# Supplementary Note: Sequence Changes in a Minibinder Against an ATP Synthase Delta/Epsilon Subunit Domain

A phenylalanine on a β-strand is the most distinctive residue of this site: large, aromatic and uncharged, it calls for nonpolar company. It belongs to a eukaryotic ATP synthase F1 complex delta/epsilon subunit N-terminal domain-containing protein, part of the enzyme that makes most cellular ATP.

Target sequence: MFRSVVMRAARTALRAEEAAASDPAFATKLKFNFSIPSTPIYAAAPVRMVIVPGASGVFGVLKDHVPTTAAMKPGVVQIQENEGETELKQYFVSGGFAFVKPDSSLDIQAVEAVKLEDLDVEAVKKGVANYSALVSSTTDEKEKAQAEIGLEVYQAMAAALNAA

The binder is a 71-residue, three-helix minibinder.

Starting sequence: MILEEFEEIEEEFEEKFPDNELGEEYLQFIRRIETELEVEDDEKYLKKILKVLRKALKEIEAYFEYQRKNQ

The phenylalanine is Phe97. In the starting design, binder residues Tyr26 and Phe29 on helix 2 and Leu53 and Ala56 on helix 3 all rest against it. Charged target residues, among them Lys101, Asp107 and Glu112, lie nearby. All structures and rankings here are computed, not measured, and may be mistaken.

Each candidate introduces mutations into the parent sequence, meaning the best-ranked design so far. Mutations are carried forward only if the candidate ranks higher.

## 1. Y45M/Y63F

This candidate, with both mutations on helix 3, ranks level with the parent sequence, which is retained. Tyr45 hydrogen-bonds to the target's Glu112; Met45 keeps the contact but not the hydrogen bond. Phe63 still covers target residues Pro67, Thr68 and Thr69, as Tyr63 does. The hydroxyl of Tyr63 makes no recorded hydrogen bond, which may be why its removal costs little.

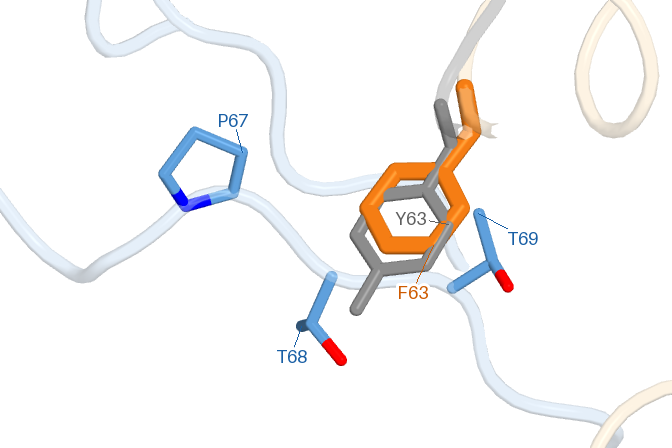
Close-up of Y63F, with the old side chain in gray, the new one in orange and target residues Pro67, Thr68 and Thr69 in blue. Throughout, dashed lines are the polar contacts of just the one model drawn; the text counts only contacts that most of the models share.

## 2. E38K/Y63I

Predicted binding is essentially unchanged for this pair, and the parent sequence stands. In the loop before helix 3, Glu38 forms a salt bridge with the target's Lys142; Lys38, now of like charge, has no steady partner. On helix 3, Ile63 keeps the contacts of Tyr63 and adds the target's Phe99. That gain possibly offsets the lost salt bridge, since isoleucine is also bulky and nonpolar.

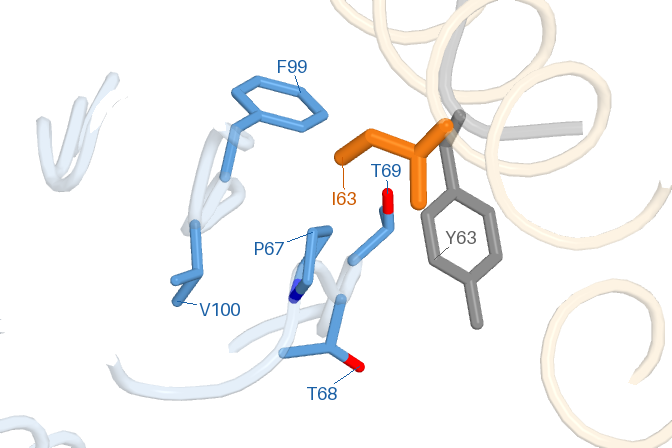
Close-up of Y63I with target residues Pro67, Thr68, Thr69, Phe99 and Val100.

## 3. E25Y/R32Q

With these two helix 2 mutations the candidate ranks far lower, so neither is kept. In the parent sequence, Glu25 hydrogen-bonds to the target's Ser56, while Arg32 hydrogen-bonds to the backbone of Ser94 and lies against Ile149. The candidate's placement on the target is too uncertain for its new contacts to be read. Both mutations remove a charge, which may matter, but their effects cannot be separated.

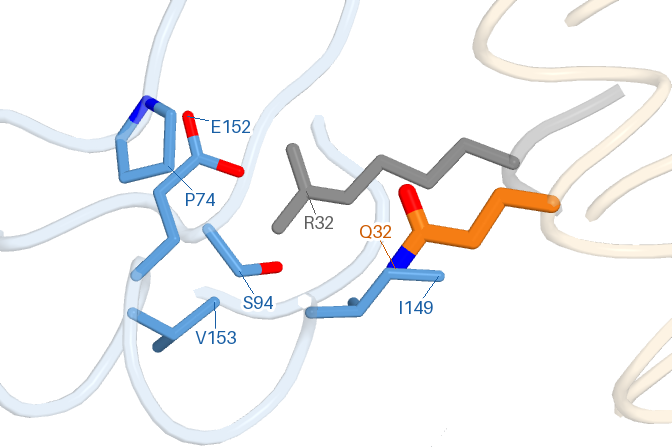
Close-up of R32Q, laid onto the earlier design's pose, with target residues Pro74, Ser94, Ile149, Glu152 and Val153.

## 4. K48L/Y63K

The modelled interaction becomes much weaker with this helix 3 pair, and the parent sequence is unchanged. Lys48 had rested against the target's Pro37, and Tyr63 against Pro67, Thr68 and Thr69. Again the predicted placement is unreliable, so the new contacts are unknown. One plausible factor is the charge that Lys63 brings to a spot where Phe63 and Ile63 were tolerated.

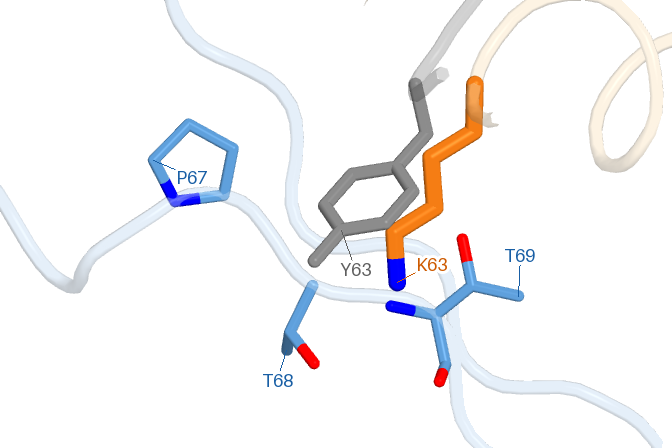
Close-up of Y63K with target residues Pro67, Thr68 and Thr69.

## 5. E36N/K55S

No real change in rank follows from this combination, and it is not carried forward. Residue 36, on helix 2, only grazes the target's Ile149 either as glutamate or as asparagine. On helix 3, Lys55 lies along the target's Gln109, whereas Ser55 hydrogen-bonds to it. The shorter side chain probably makes up in polarity what it loses in reach.

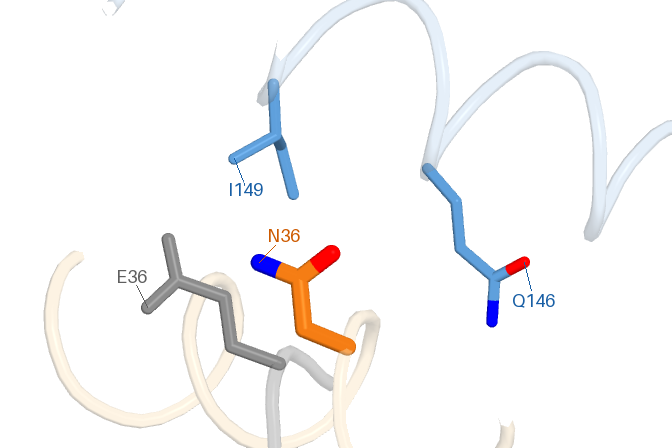
Close-up of E36N with target residues Gln146 and Ile149.

## 6. E10I/A56I

This candidate ranks higher, and both mutations enter the parent sequence. Residue 10, on helix 1, has no steady target contact before or after. Ala56, on helix 3, touches the target's Phe97; Ile56 reaches Phe97, Phe99 and Gln109. Ile60 also gains Phe97, although Leu53 loses it and Tyr26 leaves Ala70. The larger nonpolar side chain at 56 is a likely contributor, but E10I was not tested separately.

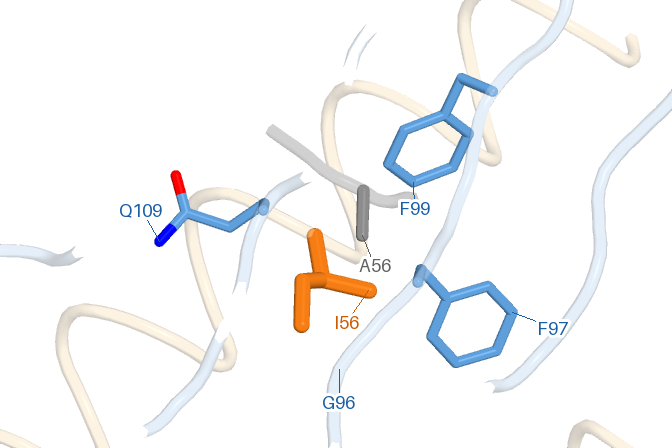
Close-up of A56I with target residues Gly96, Phe97, Phe99 and Gln109.

## 7. F29I/Y63S

Mutating helix 2 and helix 3 together in this way is predicted to weaken binding, so the parent sequence is kept. Ile29 still meets the target's Gly96 and Phe97, as Phe29 does. Tyr63 covers Thr68 and Thr69, while Ser63 keeps only a hydrogen bond to Thr69. Serine's small size may leave this patch poorly covered, though the loss of the aromatic ring at 29 could also contribute.

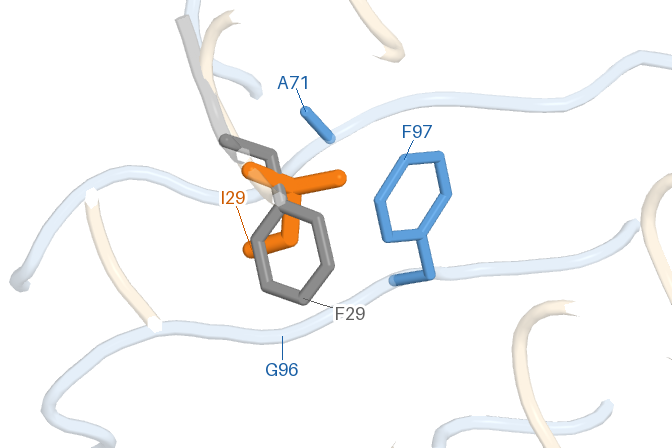
Close-up of F29I with target residues Ala71, Gly96 and Phe97.

## 8. Y45R/V52Q

Two helix 3 mutations here give stronger predicted binding, and both are carried forward. Tyr45 only brushes the target's Glu112, whereas Arg45 forms a salt bridge with it, as opposite charges allow. Val52 sits on Pro37; Gln52 keeps that contact, adds Gln109 and hydrogen-bonds to the backbone of Ala110. Elsewhere, Glu36 gains a hydrogen bond to Ser94, Ile49 meets Val111 and Lys55 pairs with Asp107. The two contributions remain unseparated.

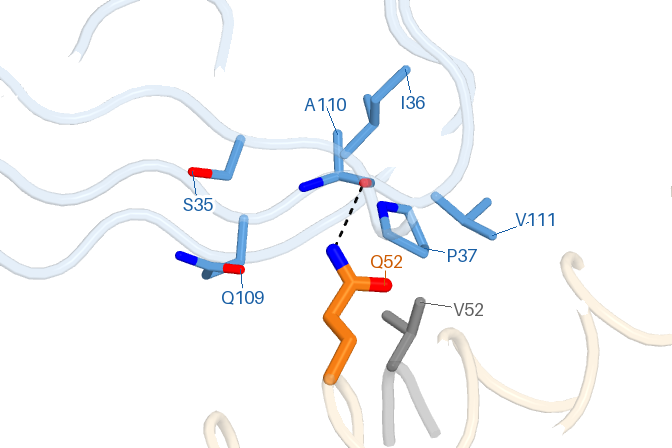
Close-up of V52Q with target residues Ser35, Ile36, Pro37, Gln109, Ala110 and Val111.

## 9. Y26M/E59Q

Affinity is expected to stay about the same, and the parent sequence does not change. On helix 2, Met26 keeps the contact of Tyr26 with the target's Phe97. On helix 3, Glu59 pairs with Lys101 but sits close to the like-charged Asp107; Gln59 instead hydrogen-bonds to Asp107 and Gln109. Losing both an attraction and a repulsion may roughly balance. The salt bridge from Lys55 to Asp107 also disappears.

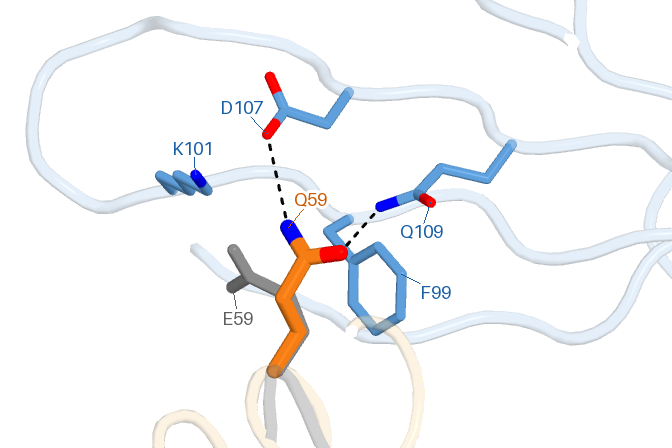
Close-up of E59Q with target residues Phe99, Lys101, Asp107 and Gln109.

## 10. Q28E/T35I

This helix 2 pair ranks about equal to the parent sequence, which remains in place. Gln28 has only marginal contact with the target's Ile149 and Glu152, and Glu28 has none. Ile35 keeps Ile149 and adds Gln146, as its larger nonpolar surface might allow. Glu25 gains Ala55, Ser56 and the backbone of Ala71, but Leu22 loses Thr69, Tyr26 loses Phe97 and Phe29 loses Gly95.

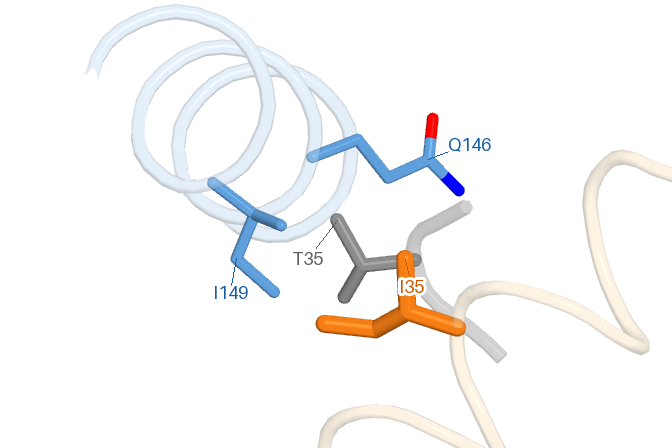
Close-up of T35I, the old binder laid onto the new pose, with target residues Gln146 and Ile149.

## 11. R45S/Y66V

Predicted binding is weaker with this helix 3 pair, and the parent sequence keeps both original residues. Arg45 has its salt bridge with the target's Glu112, while Tyr66 covers Pro67 and Pro102. Ser45 and Val66 make no steady contact, and Ile49 also leaves Val111. Both new side chains are smaller, probably too short to replace what is lost; which loss weighs more is unresolved.

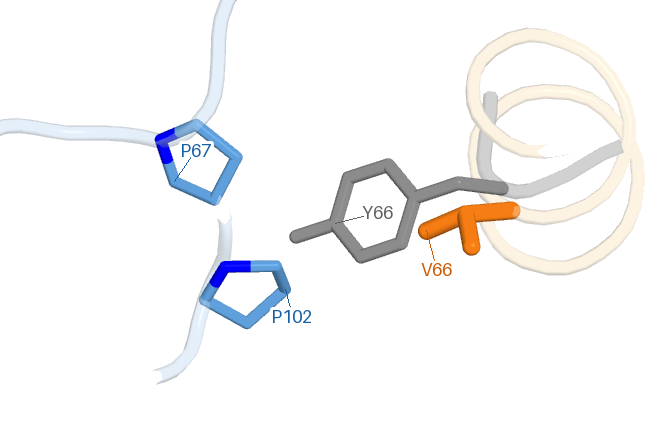
Close-up of Y66V with target residues Pro67 and Pro102.

## 12. K48A/F64L

The candidate ranks higher, and these two helix 3 mutations join the parent sequence. Ala48 still rests against the target's Pro37, as Lys48 does, and residue 64 has no steady target contact in either form. The one recorded gain is on helix 2, where Glu25 now reaches Phe97. These contacts offer little explanation for the improvement, and neither mutation can be credited alone.

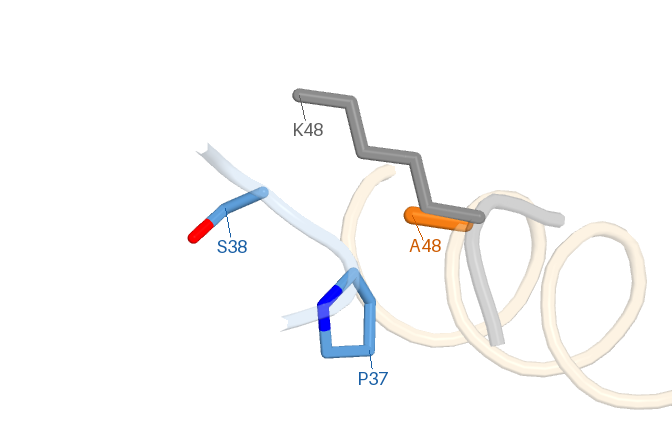
Close-up of K48A with target residues Pro37 and Ser38.

## 13. N20H/T35I

Here the modelled interaction gets weaker, and neither mutation is adopted. Residue 20, in a loop, has no steady target contact as asparagine or histidine. Ile35 again adds the target's Gln146 to Ile149. Glu25 gains Ala55 and Ser56, and Arg32 hydrogen-bonds to Ser94, but Glu25 and Tyr26 both leave Phe97 and Leu22 leaves Thr69. Reduced cover over Phe97 may contribute, although the contacts do not settle the matter.

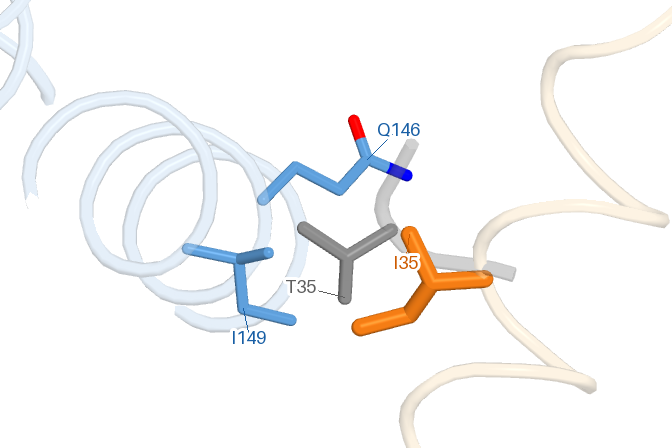
Close-up of T35I, the old binder laid onto the new pose, with target residues Gln146 and Ile149.

## 14. E25K/I33F

These helix 2 mutations are expected to reduce affinity, so the parent sequence persists. Glu25 lies against the target's Ala71 and Phe97; Lys25 has no steady contact. Phe33 keeps Val111, as Ile33 does. Tyr26 gains contact with Thr69, including a hydrogen bond to its backbone, and Phe29 gains Ala55, but Phe29 gives up Gly96 and Val111 and Leu22 gives up Thr69. The lost contacts probably outweigh the new ones.

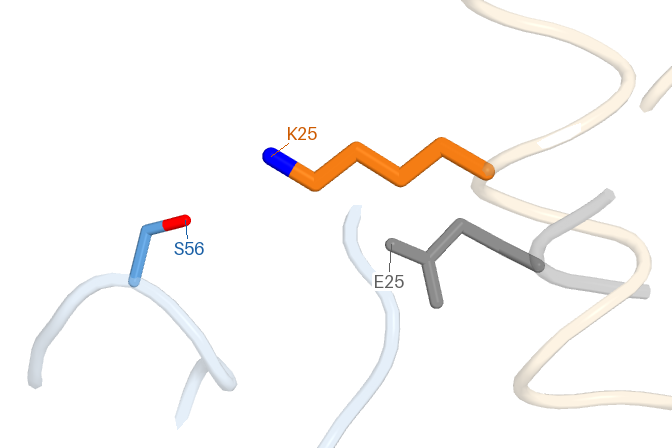
Close-up of E25K, the old binder laid onto the new pose, with target residue Ser56.

## 15. E25I/I60F

The candidate ranks far lower, leaving the parent sequence as it is. On helix 2, Ile25 makes only slight contact with the target's Ala71 and none with Phe97, both of which Glu25 covers. On helix 3, Phe60 keeps Phe97 and Phe99 and adds Thr69. The contacts at 60 therefore do not account for the drop; the loss at 25 may, but Phe60 could still be harmful.

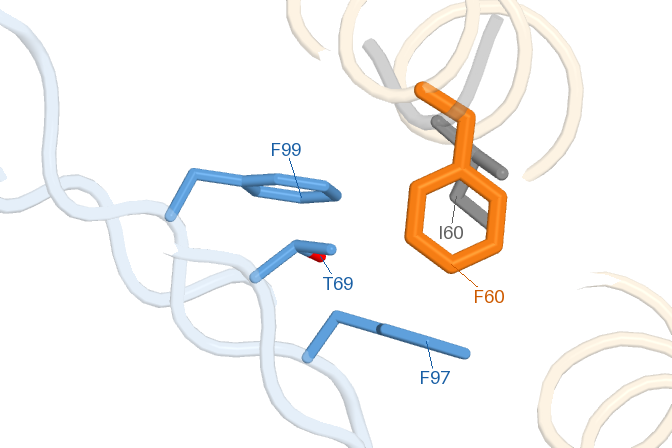
Close-up of I60F with target residues Thr69, Phe97 and Phe99.

## 16. L22A/R45G

Binding is predicted to weaken greatly with this pair, which is not kept. Leu22, on helix 2, rests on the target's Thr69, but the smaller Ala22 finds no steady contact, probably for lack of reach. In this parent sequence, Arg45 makes only a light contact with Val111, and Gly45 makes none. Glu25 also leaves Phe97, and the Lys55 salt bridge with Asp107 is lost.

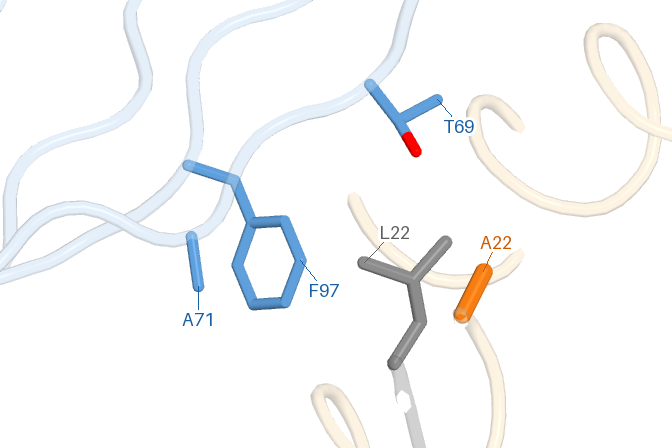
Close-up of L22A with target residues Thr69, Ala71 and Phe97.

## 17. E25I/F29I

A much lower rank results from this helix 2 pair, and the parent sequence holds. Ile25 again has only slight contact with the target's Ala71, without Phe97. Ile29 keeps Gly96 and Phe97 and gains Ala71, but loses Val111, which Phe29 reaches. Leu22 also parts from Thr69. Isoleucine's smaller, nonaromatic side chain may serve less well at 29, yet the two mutations cannot be judged separately.

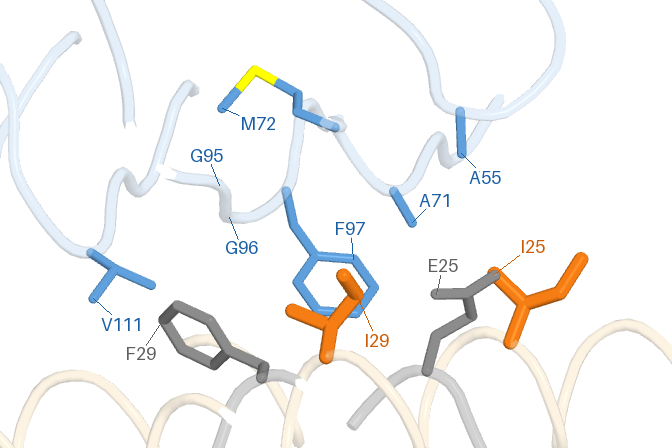
Close-up of F29I and E25I with target residues Ala55, Ala71, Met72, Gly95, Gly96, Phe97 and Val111.

## 18. F13M/E36L

This candidate, mutated on helices 1 and 2, ranks far lower, and the parent sequence is retained. Residue 13 has no steady target contact in either form. Glu36 sits near the like-charged Glu112 of the target; Leu36 only skims Val111. Removing that repulsion might be expected to help, so the direct contacts do not explain the result. Leu22 loses Thr69, while Glu25 and Tyr26 lose Phe97.

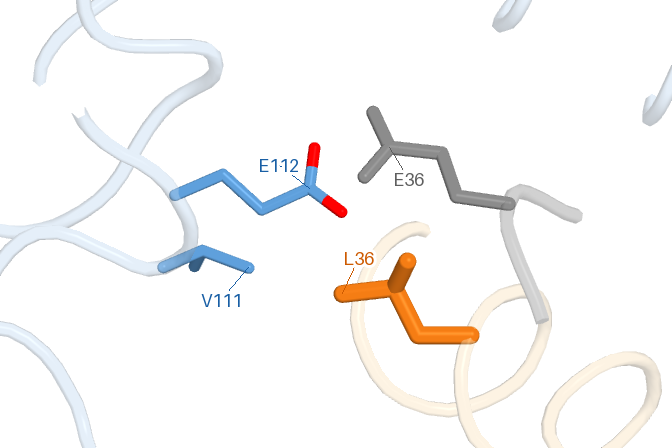
Close-up of E36L, the old binder laid onto the new pose, with target residues Val111 and Glu112.

## The final design

The best design overall is the starting sequence with E10I/A56I, Y45R/V52Q and K48A/F64L. It ranks far higher than the starting design, and its predicted placement is confident.

Final sequence: MILEEFEEIIEEFEEKFPDNELGEEYLQFIRRIETELEVEDDEKRLKAILKQLRKILKEIEAYLEYQRKNQ

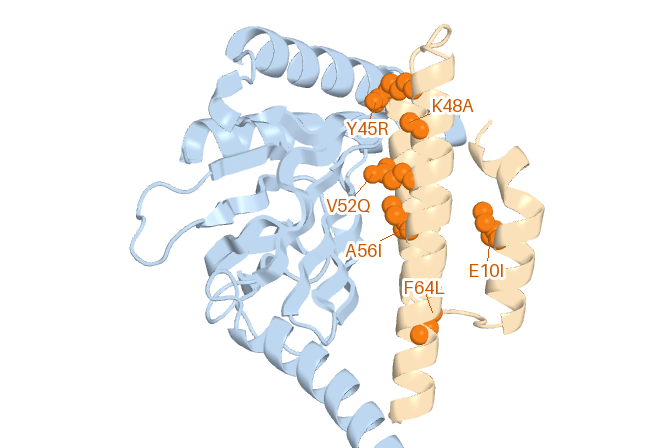
The whole final complex, with the target in pale blue, the binder in pale orange and the side chains that differ from the start shown as orange spheres.

## What this target wants from a binder

The predictions favor a nonpolar surface built around the target's Phe97 and Phe99. On helix 3, Ile56 and Ile60 cover both. On helix 2, Tyr26 and Phe29 meet Phe97; methionine is tolerated at 26, while both candidates with isoleucine at 29 rank lower, always alongside another mutation.

Around this center, Leu22 meets Thr69, and its only replacement, alanine, appears in a much weaker candidate. Position 63 favors a bulky side chain with little charge: tyrosine, phenylalanine and isoleucine rank alike, whereas serine and lysine appear only in weaker candidates. Tyr66 is best kept over Pro67 and Pro102, with the caveat that valine there was tested only alongside R45S.

Glu25 deserves particular caution. Tyrosine, lysine and isoleucine all accompany losses there, though never alone. At the edge, polar chemistry is useful but flexible: Gln52 can hydrogen-bond to the backbone of Ala110, and Lys55 can pair with Asp107, yet serine at 55 and glutamine at 59 cost little in their pairs. Arginine at 45 suits nearby Glu112, while serine and glycine there accompany weaker predictions. Small, nonpolar alanine is acceptable at 48 against Pro37.

What to avoid, on these predictions, is trimming the side chains that cover the target's Phe97 and Thr69, placing a charge at 63, or replacing Glu25. Extra contacts alone are a poor guide: T35I gains Gln146 in two candidates, and neither ranks above its parent sequence.